Substitutions in a nanobody designed against a MoaD/ThiS family protein

Target, a MoaD/ThiS family protein from Chloroflexota: MNQINFASIILDKPLVNEKTTIQIQSGEYLRGFLSQLNIKPGFSFIILVNGVVSDGDYYVQAGDVIHCLPQITGG

Starting nanobody (VHH): QVQLQESGGGLVQAGGSLRLSCATSTHLSSRTAMAWFRQAPGKEREFVAVLSVRNGGTDYANSVKNRFTISRDNAKNTVYLQMNSLKPEDTAVYYCAAYEIVYDYGDVYEEENWGQGTQVTVSS

The site lay across the target's strands and adjoining loops, with hydrophobic Ile46, Leu48, Val65 and Leu69, the Asn50 to Val53 loop, and a more polar edge around Asp12, Lys19 and His67. The nanobody covered it with all three CDRs and some framework residues. Numbering runs sequentially along each chain and follows no antibody scheme.

All structures and effects here came from computation, and none was measured in an experiment. Each step was made on the current lead, the best design up to that point, and compared with it.

Step 1. Ile101Thr, in CDR3, was predicted to bind more weakly. Threonine packed against the target's Asn50 and Val65 as isoleucine had, but the binder's Ser52 lost its hydrogen bond to the backbone of target Gly51. A smaller side chain bearing a hydroxyl was probably a poorer partner for hydrophobic Val65. The starting design remained the lead.

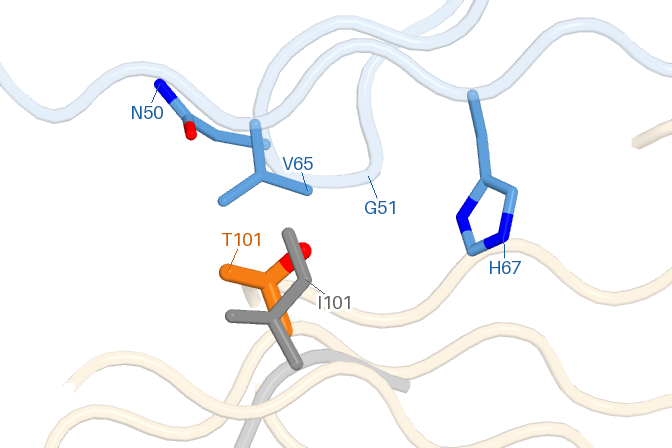
Ile101Thr beside target Asn50, Gly51, Val65 and His67, with the old side chain in gray, the new one in orange and target residues in blue. In every panel, a dashed line is a polar contact in that particular model; the text follows the consensus of the predictions, so the two can differ.

Step 2. Thr32Ile/Tyr103Lys was predicted to bind far more weakly and was dropped. Thr32 in CDR1 had only grazed the target's Gly51, and Tyr103 in CDR3 its Gly63. The variant could not be placed reliably on the target, and such light contacts did not explain why.

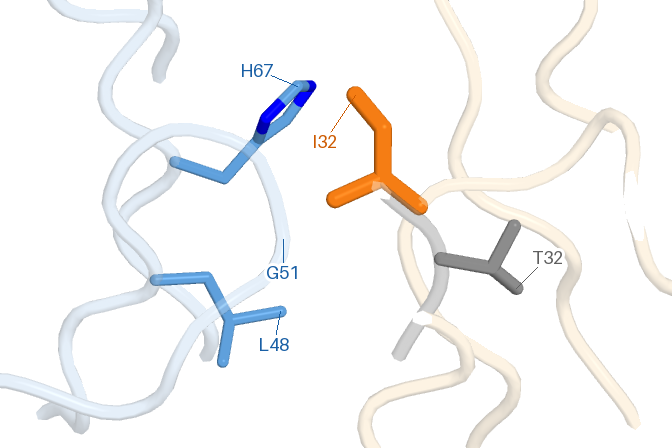
Thr32Ile with target Leu48, Gly51 and His67.

Step 3. With Ser52Tyr, in CDR2, predicted binding was much weaker. Serine had packed on the target's Val52 and hydrogen-bonded to the backbone of Gly51 and Val53, while the tyrosine variant had no trustworthy binding mode. A small hydroxyl can tuck in against a backbone where an aromatic ring probably cannot. Serine stayed.

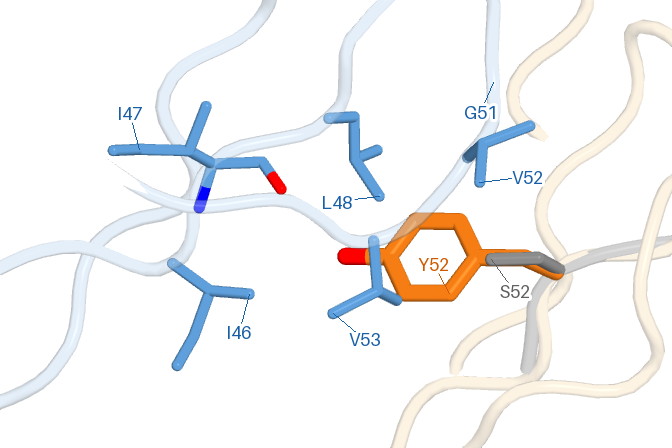
Ser52Tyr laid onto the earlier pose, near target Leu48, Gly51, Val52 and Val53.

Step 4. Asp59Thr/Tyr99Ser was also predicted to bind much more weakly, and was not kept. Asp59 in CDR2 had brushed the target's Ile46 and Val53, whereas Tyr99 in CDR3 had rested on Leu48 and Leu69. No convincing complex emerged. Stripping a ring from two leucines was a plausible cause, though neither substitution was tested alone.

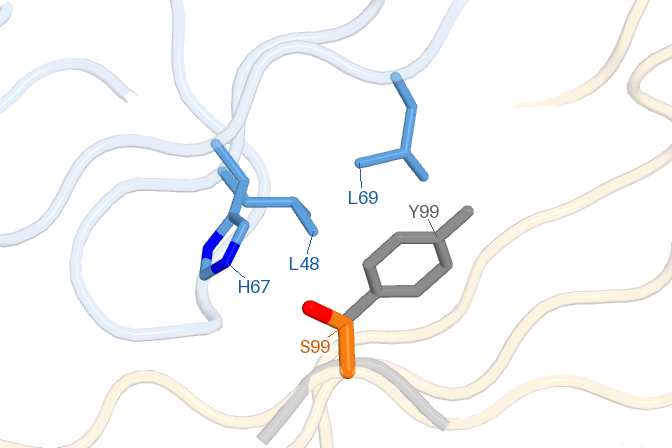
Tyr99Ser overlaid on the earlier pose, with target Leu48, His67 and Leu69.

Step 5. Val102Ile/Tyr103Lys, both in CDR3, was predicted to bind more tightly and became the current lead. Position 102 had no steady target contact before or after, and lysine gave up tyrosine's faint touch on target Gly63. The binder's Glu110 even stopped packing on the target's Lys19 and His67, so the contacts did not account for the gain. Since Lys103 was tolerated here, Thr32Ile became the likelier source of trouble in step 2.

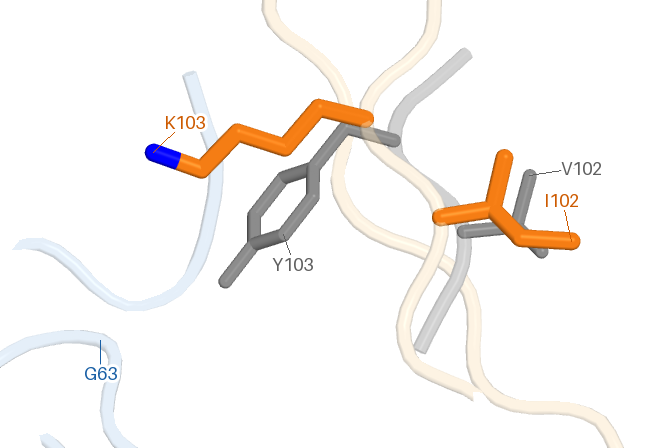
Val102Ile/Tyr103Lys near target Gly63.

Step 6. For Asn55Met/Gly57Glu, in CDR2, the prediction was far weaker binding, so the lead stood. Asn55 had just reached the target's Val52, and Gly57 its Val53, and the variant found no dependable placement. Asparagine and glycine often support tight turns, so the loop's shape may have suffered, or a charge beside the valines may have been unwelcome.

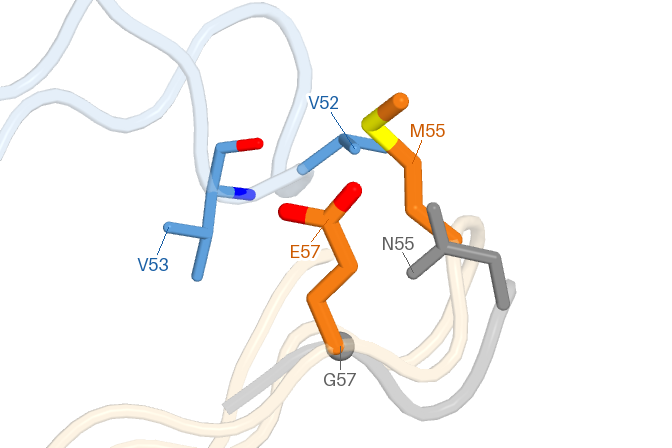
Asn55Met/Gly57Glu superimposed on the earlier pose, next to target Val52 and Val53.

Step 7. Asp59Ser/Ile101Pro was predicted to bind far more weakly and was discarded. Ser59 packed on the target's Ile46, which aspartate had only skimmed along with Val53, and Pro101 kept isoleucine's contacts with target Asn50 and Val65. Nothing there explained so large a loss. Proline may have strained CDR3, but its effect could not be separated from that of Ser59.

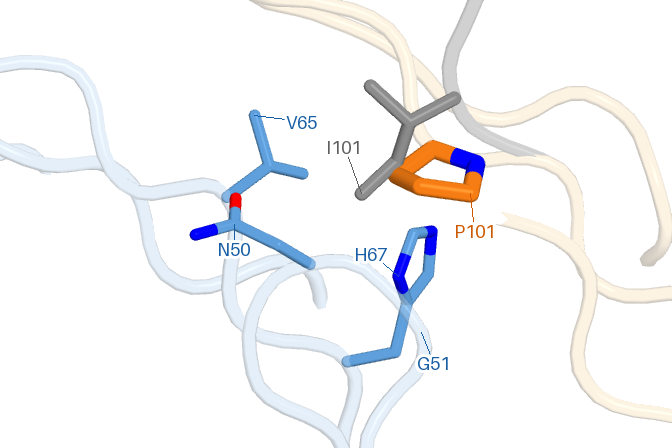
Ile101Pro with target Asn50, Gly51, Val65 and His67.

Step 8. Glu100Pro, in CDR3, was predicted to bind more tightly and was carried forward. Glutamate had lightly touched the target's His67, and proline made no lasting contact, but the whole nanobody shifted. Its framework Glu44 now packed on target Pro14 and Phe43, and its Glu46 hydrogen-bonded to the backbone of target Ile72. In exchange, binder Ala33, Phe47 and Arg54 lost their packing on target Leu48, Gln71 and Val52, respectively. Proline probably acted indirectly, through the shape of the loop.

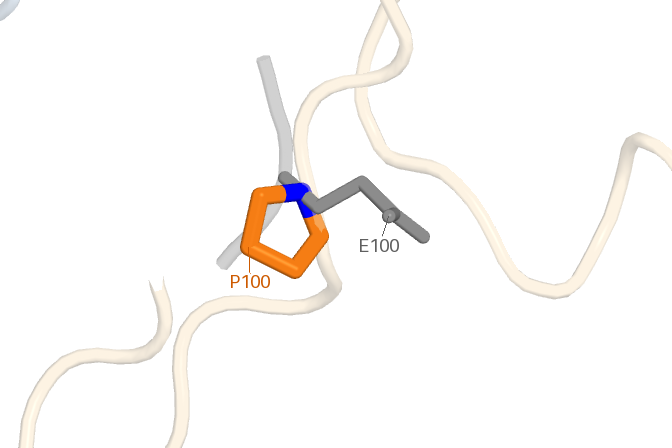
Glu100Pro, with no target residue close enough to be drawn.

Step 9. Pro100Val was predicted to bind more weakly, so proline stayed. Neither residue held a steady target contact, yet the pose moved again. The new contacts of the binder's Glu44 and Glu46 disappeared, while its Ala33, Arg54 and Ile101 regained target Leu48, Val52 and Asn50, respectively. This suggested that the previous arrangement had depended on proline's constrained backbone.

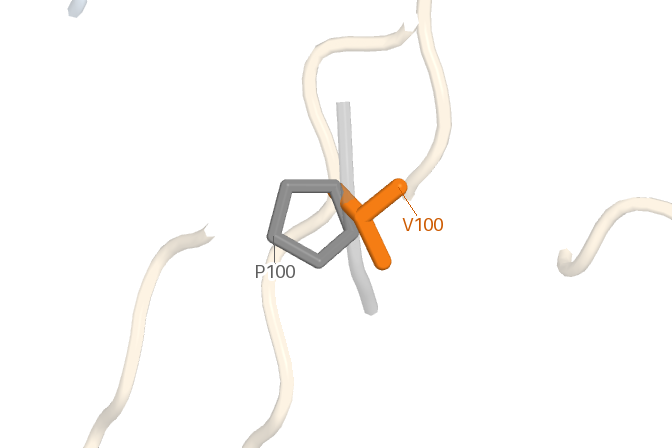
Pro100Val, with no target residue within drawing range.

Step 10. Arg54Ser, in CDR2, gave a design predicted to bind much more weakly, and it was set aside. Arginine made only glancing contact with the target's Val52 in the current lead, yet without it the binding mode became uncertain. That contact was too slight to explain the result, so arginine may have contributed through its charge or by supporting the loop.

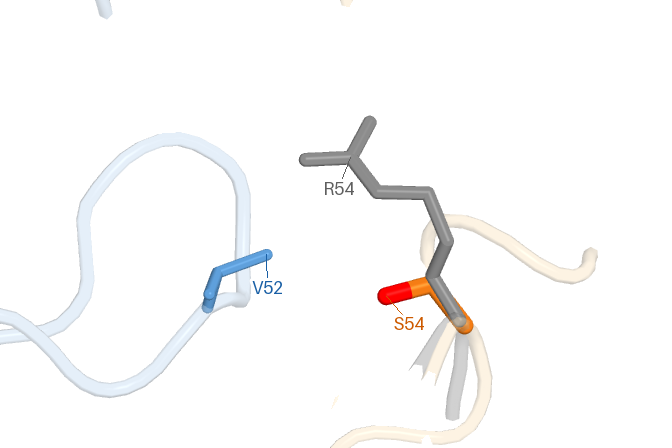
Arg54Ser placed on the earlier pose, beside target Val52.

Step 11. Val108Pro, in CDR3, was predicted to bind far more weakly and was not retained. Neither side chain touched the target consistently, leaving no direct explanation. Proline removes a backbone NH and restricts the chain, which may have distorted this part of the loop.

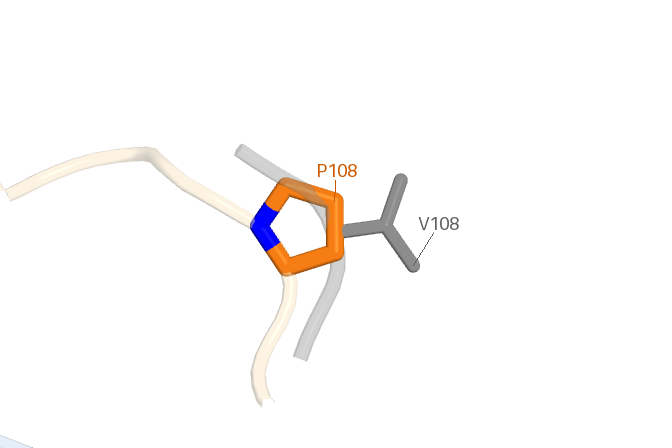
Val108Pro, with no target residue near enough to be shown.

Step 12. Predicted binding was much weaker for Gly57Ser/Glu112Thr, leaving the lead unchanged. In CDR2, Ser57 grazed the target's Val52 as well as the Val53 that glycine had brushed. In CDR3, Glu112 had formed a salt bridge with target Lys19 in this pose, and threonine made no stable contact. The binder's Ile102 also came off target Asn50, and its Tyr109 off Val65. The lost charge pair may have loosened CDR3, although replacing the glycine could have contributed too.

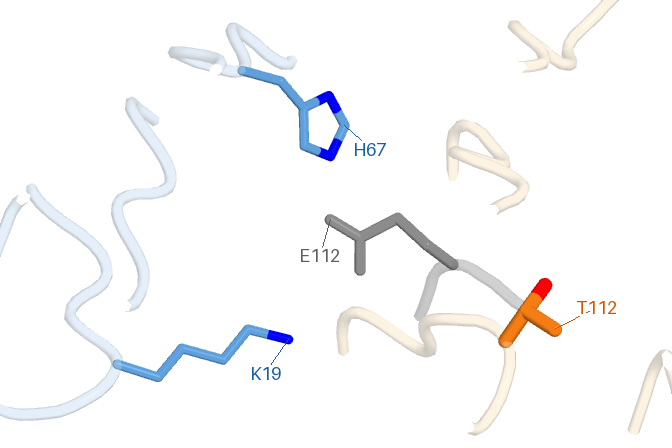
Glu112Thr with target Lys19 and His67.

Step 13. Ser52Trp/Tyr109Leu was predicted to bind far more weakly and went no further. Ser52 in CDR2 had hydrogen-bonded to the backbone of target Gly51 and Val53. Tyr109 in CDR3 had packed on target Val65 and His67 and hydrogen-bonded to the histidine, which leucine's side chain cannot do. The variant lacked a credible pose. Crowding at position 52 would fit step 3, but either substitution could have been responsible.

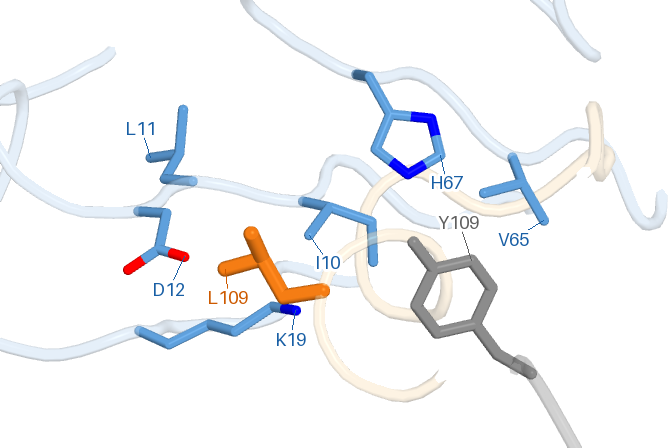
Tyr109Leu laid onto the earlier pose, among target Ile10, Asp12, Lys19, Val65 and His67.

Step 14. Pro100Val/Ile101Val, in CDR3, was predicted to bind more tightly and took over as the current lead. Neither old residue had been in steady contact, but Val100 now brushed the target's His67 and Val101 packed on its Asn50 and Val65. The pose shifted, bringing binder Arg31, Ala33 and Val50 onto target Asn50, Leu48 and Val53, respectively. The binder's Glu44 left target Pro14 and Phe43, and its Glu46 lost the hydrogen bond to Ile72. Because Pro100Val alone had lost ground in step 9, Ile101Val made the difference in this background, perhaps because the shorter side chain seated better.

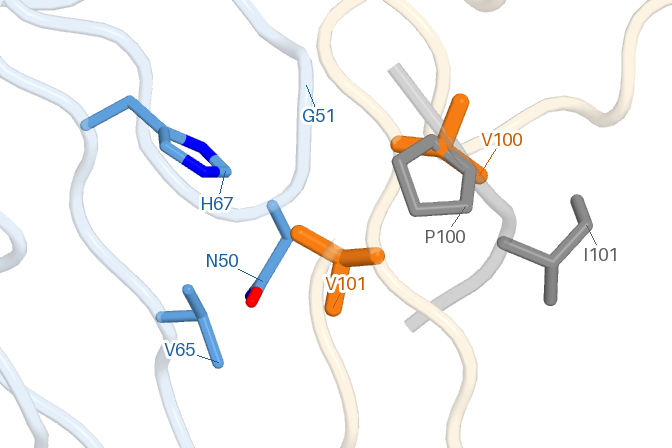
Pro100Val/Ile101Val with target Asn50, Gly51, Val65 and His67.

Step 15. Val101Tyr was predicted to bind much more weakly, and valine was kept. Tyrosine retained the packing on target Asn50 and Val65, reached Gly51 and His67, and hydrogen-bonded to the histidine. The binder's Ser52 regained its bond to the target's Gly51 backbone, while its Val50 traded target Val53 for Leu48. The added contacts did not explain the loss, but the ring may have been too bulky to fit comfortably.

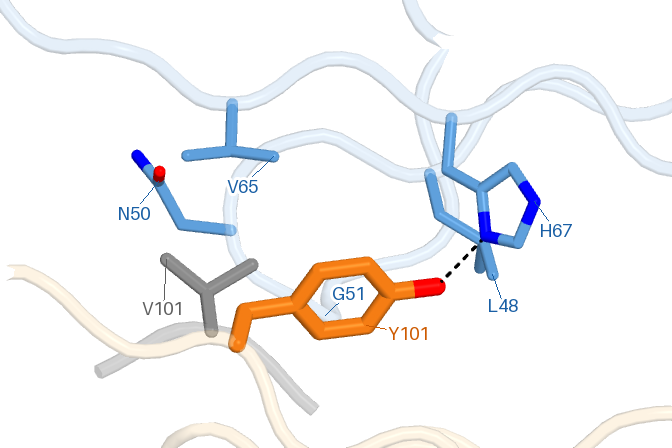
Val101Tyr among target Leu48, Asn50, Gly51, Val65 and His67.

Step 16. Gly106Ser/Val108Ile, in CDR3, was predicted to bind about as tightly as the current lead and was not adopted. Position 106 stayed clear of steady contact, and Ile108 packed on the target's Gly63 where valine had packed on Val65. Unlike proline in step 11, a similar branched residue appeared to be tolerated.

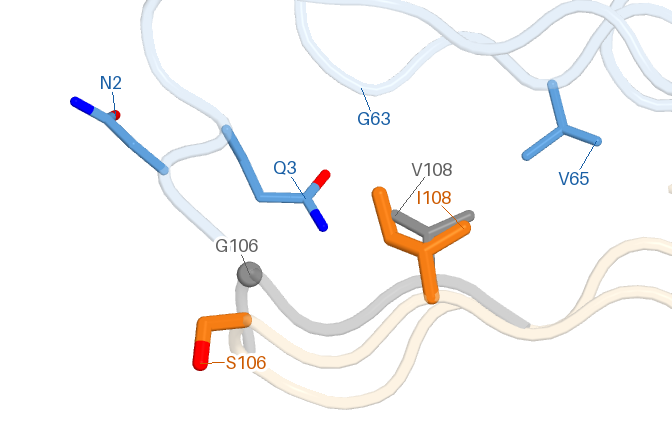
Gly106Ser/Val108Ile near target Asn2, Gln3, Gly63 and Val65.

Step 17. Asp107Ser, in CDR3, left predicted binding essentially unchanged, and the lead stayed as it was. Neither residue engaged the target consistently, so the charge here probably mattered little.

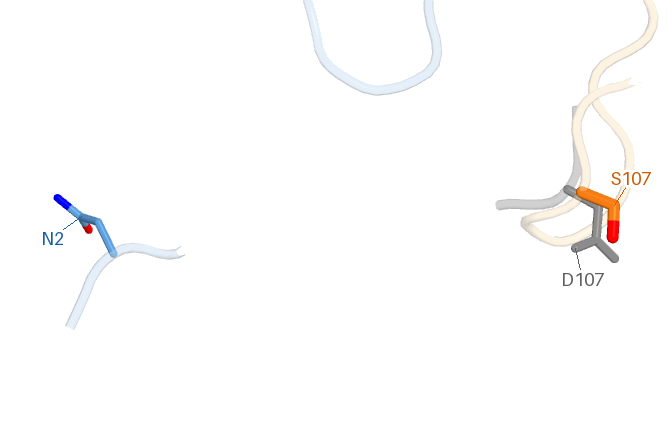
Asp107Ser near target Asn2.

The best design overall came from step 14 and carried Glu100Val/Ile101Val/Val102Ile/Tyr103Lys relative to the start. It was predicted to bind far more tightly than the starting nanobody, with a confidently modelled interface.

Final nanobody: QVQLQESGGGLVQAGGSLRLSCATSTHLSSRTAMAWFRQAPGKEREFVAVLSVRNGGTDYANSVKNRFTISRDNAKNTVYLQMNSLKPEDTAVYYCAAYVVIKDYGDVYEEENWGQGTQVTVSS

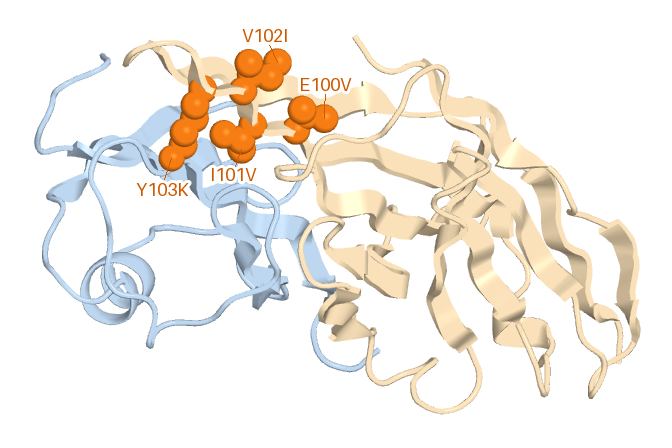
The final complex, with the target in pale blue, the binder in pale orange and side chains that differ from the start as orange spheres.

For this target, the predictions favored hydrophobic cover over the strands. In the final model, binder Phe37, Phe47, Val50 and Tyr99 converged on target Leu69, with Phe47 also on Ile46, and Tyr99 and Ala33 on Leu48. Against target Asn50 and Val65, binder position 101 did best with a compact, branched hydrocarbon, while threonine and tyrosine each fared worse than the residue they replaced.

Along the target's Gly51 to Val53 stretch, the predictions favored a small hydrogen-bonding side chain at binder position 52, with Arg54 kept beside it. At the polar edge, binder Glu110 formed a salt bridge with target Lys19 and a hydrogen bond to His67, and binder Lys103 bonded to the backbone of target Gly63, although neither contribution was isolated. Binder Glu112 ended near the like charge of target Asp12, but the only variant replacing it was predicted to bind much more weakly.

The changes to avoid, by these predictions, were aromatic rings at binder positions 52 and 101, serine at 54 and proline at 108. Evidence against replacing Thr32, Gly57 or Tyr99 came only from paired substitutions and was less certain. The favorable changes all fell at CDR3 positions 100 to 103, where neighboring residues were best judged together.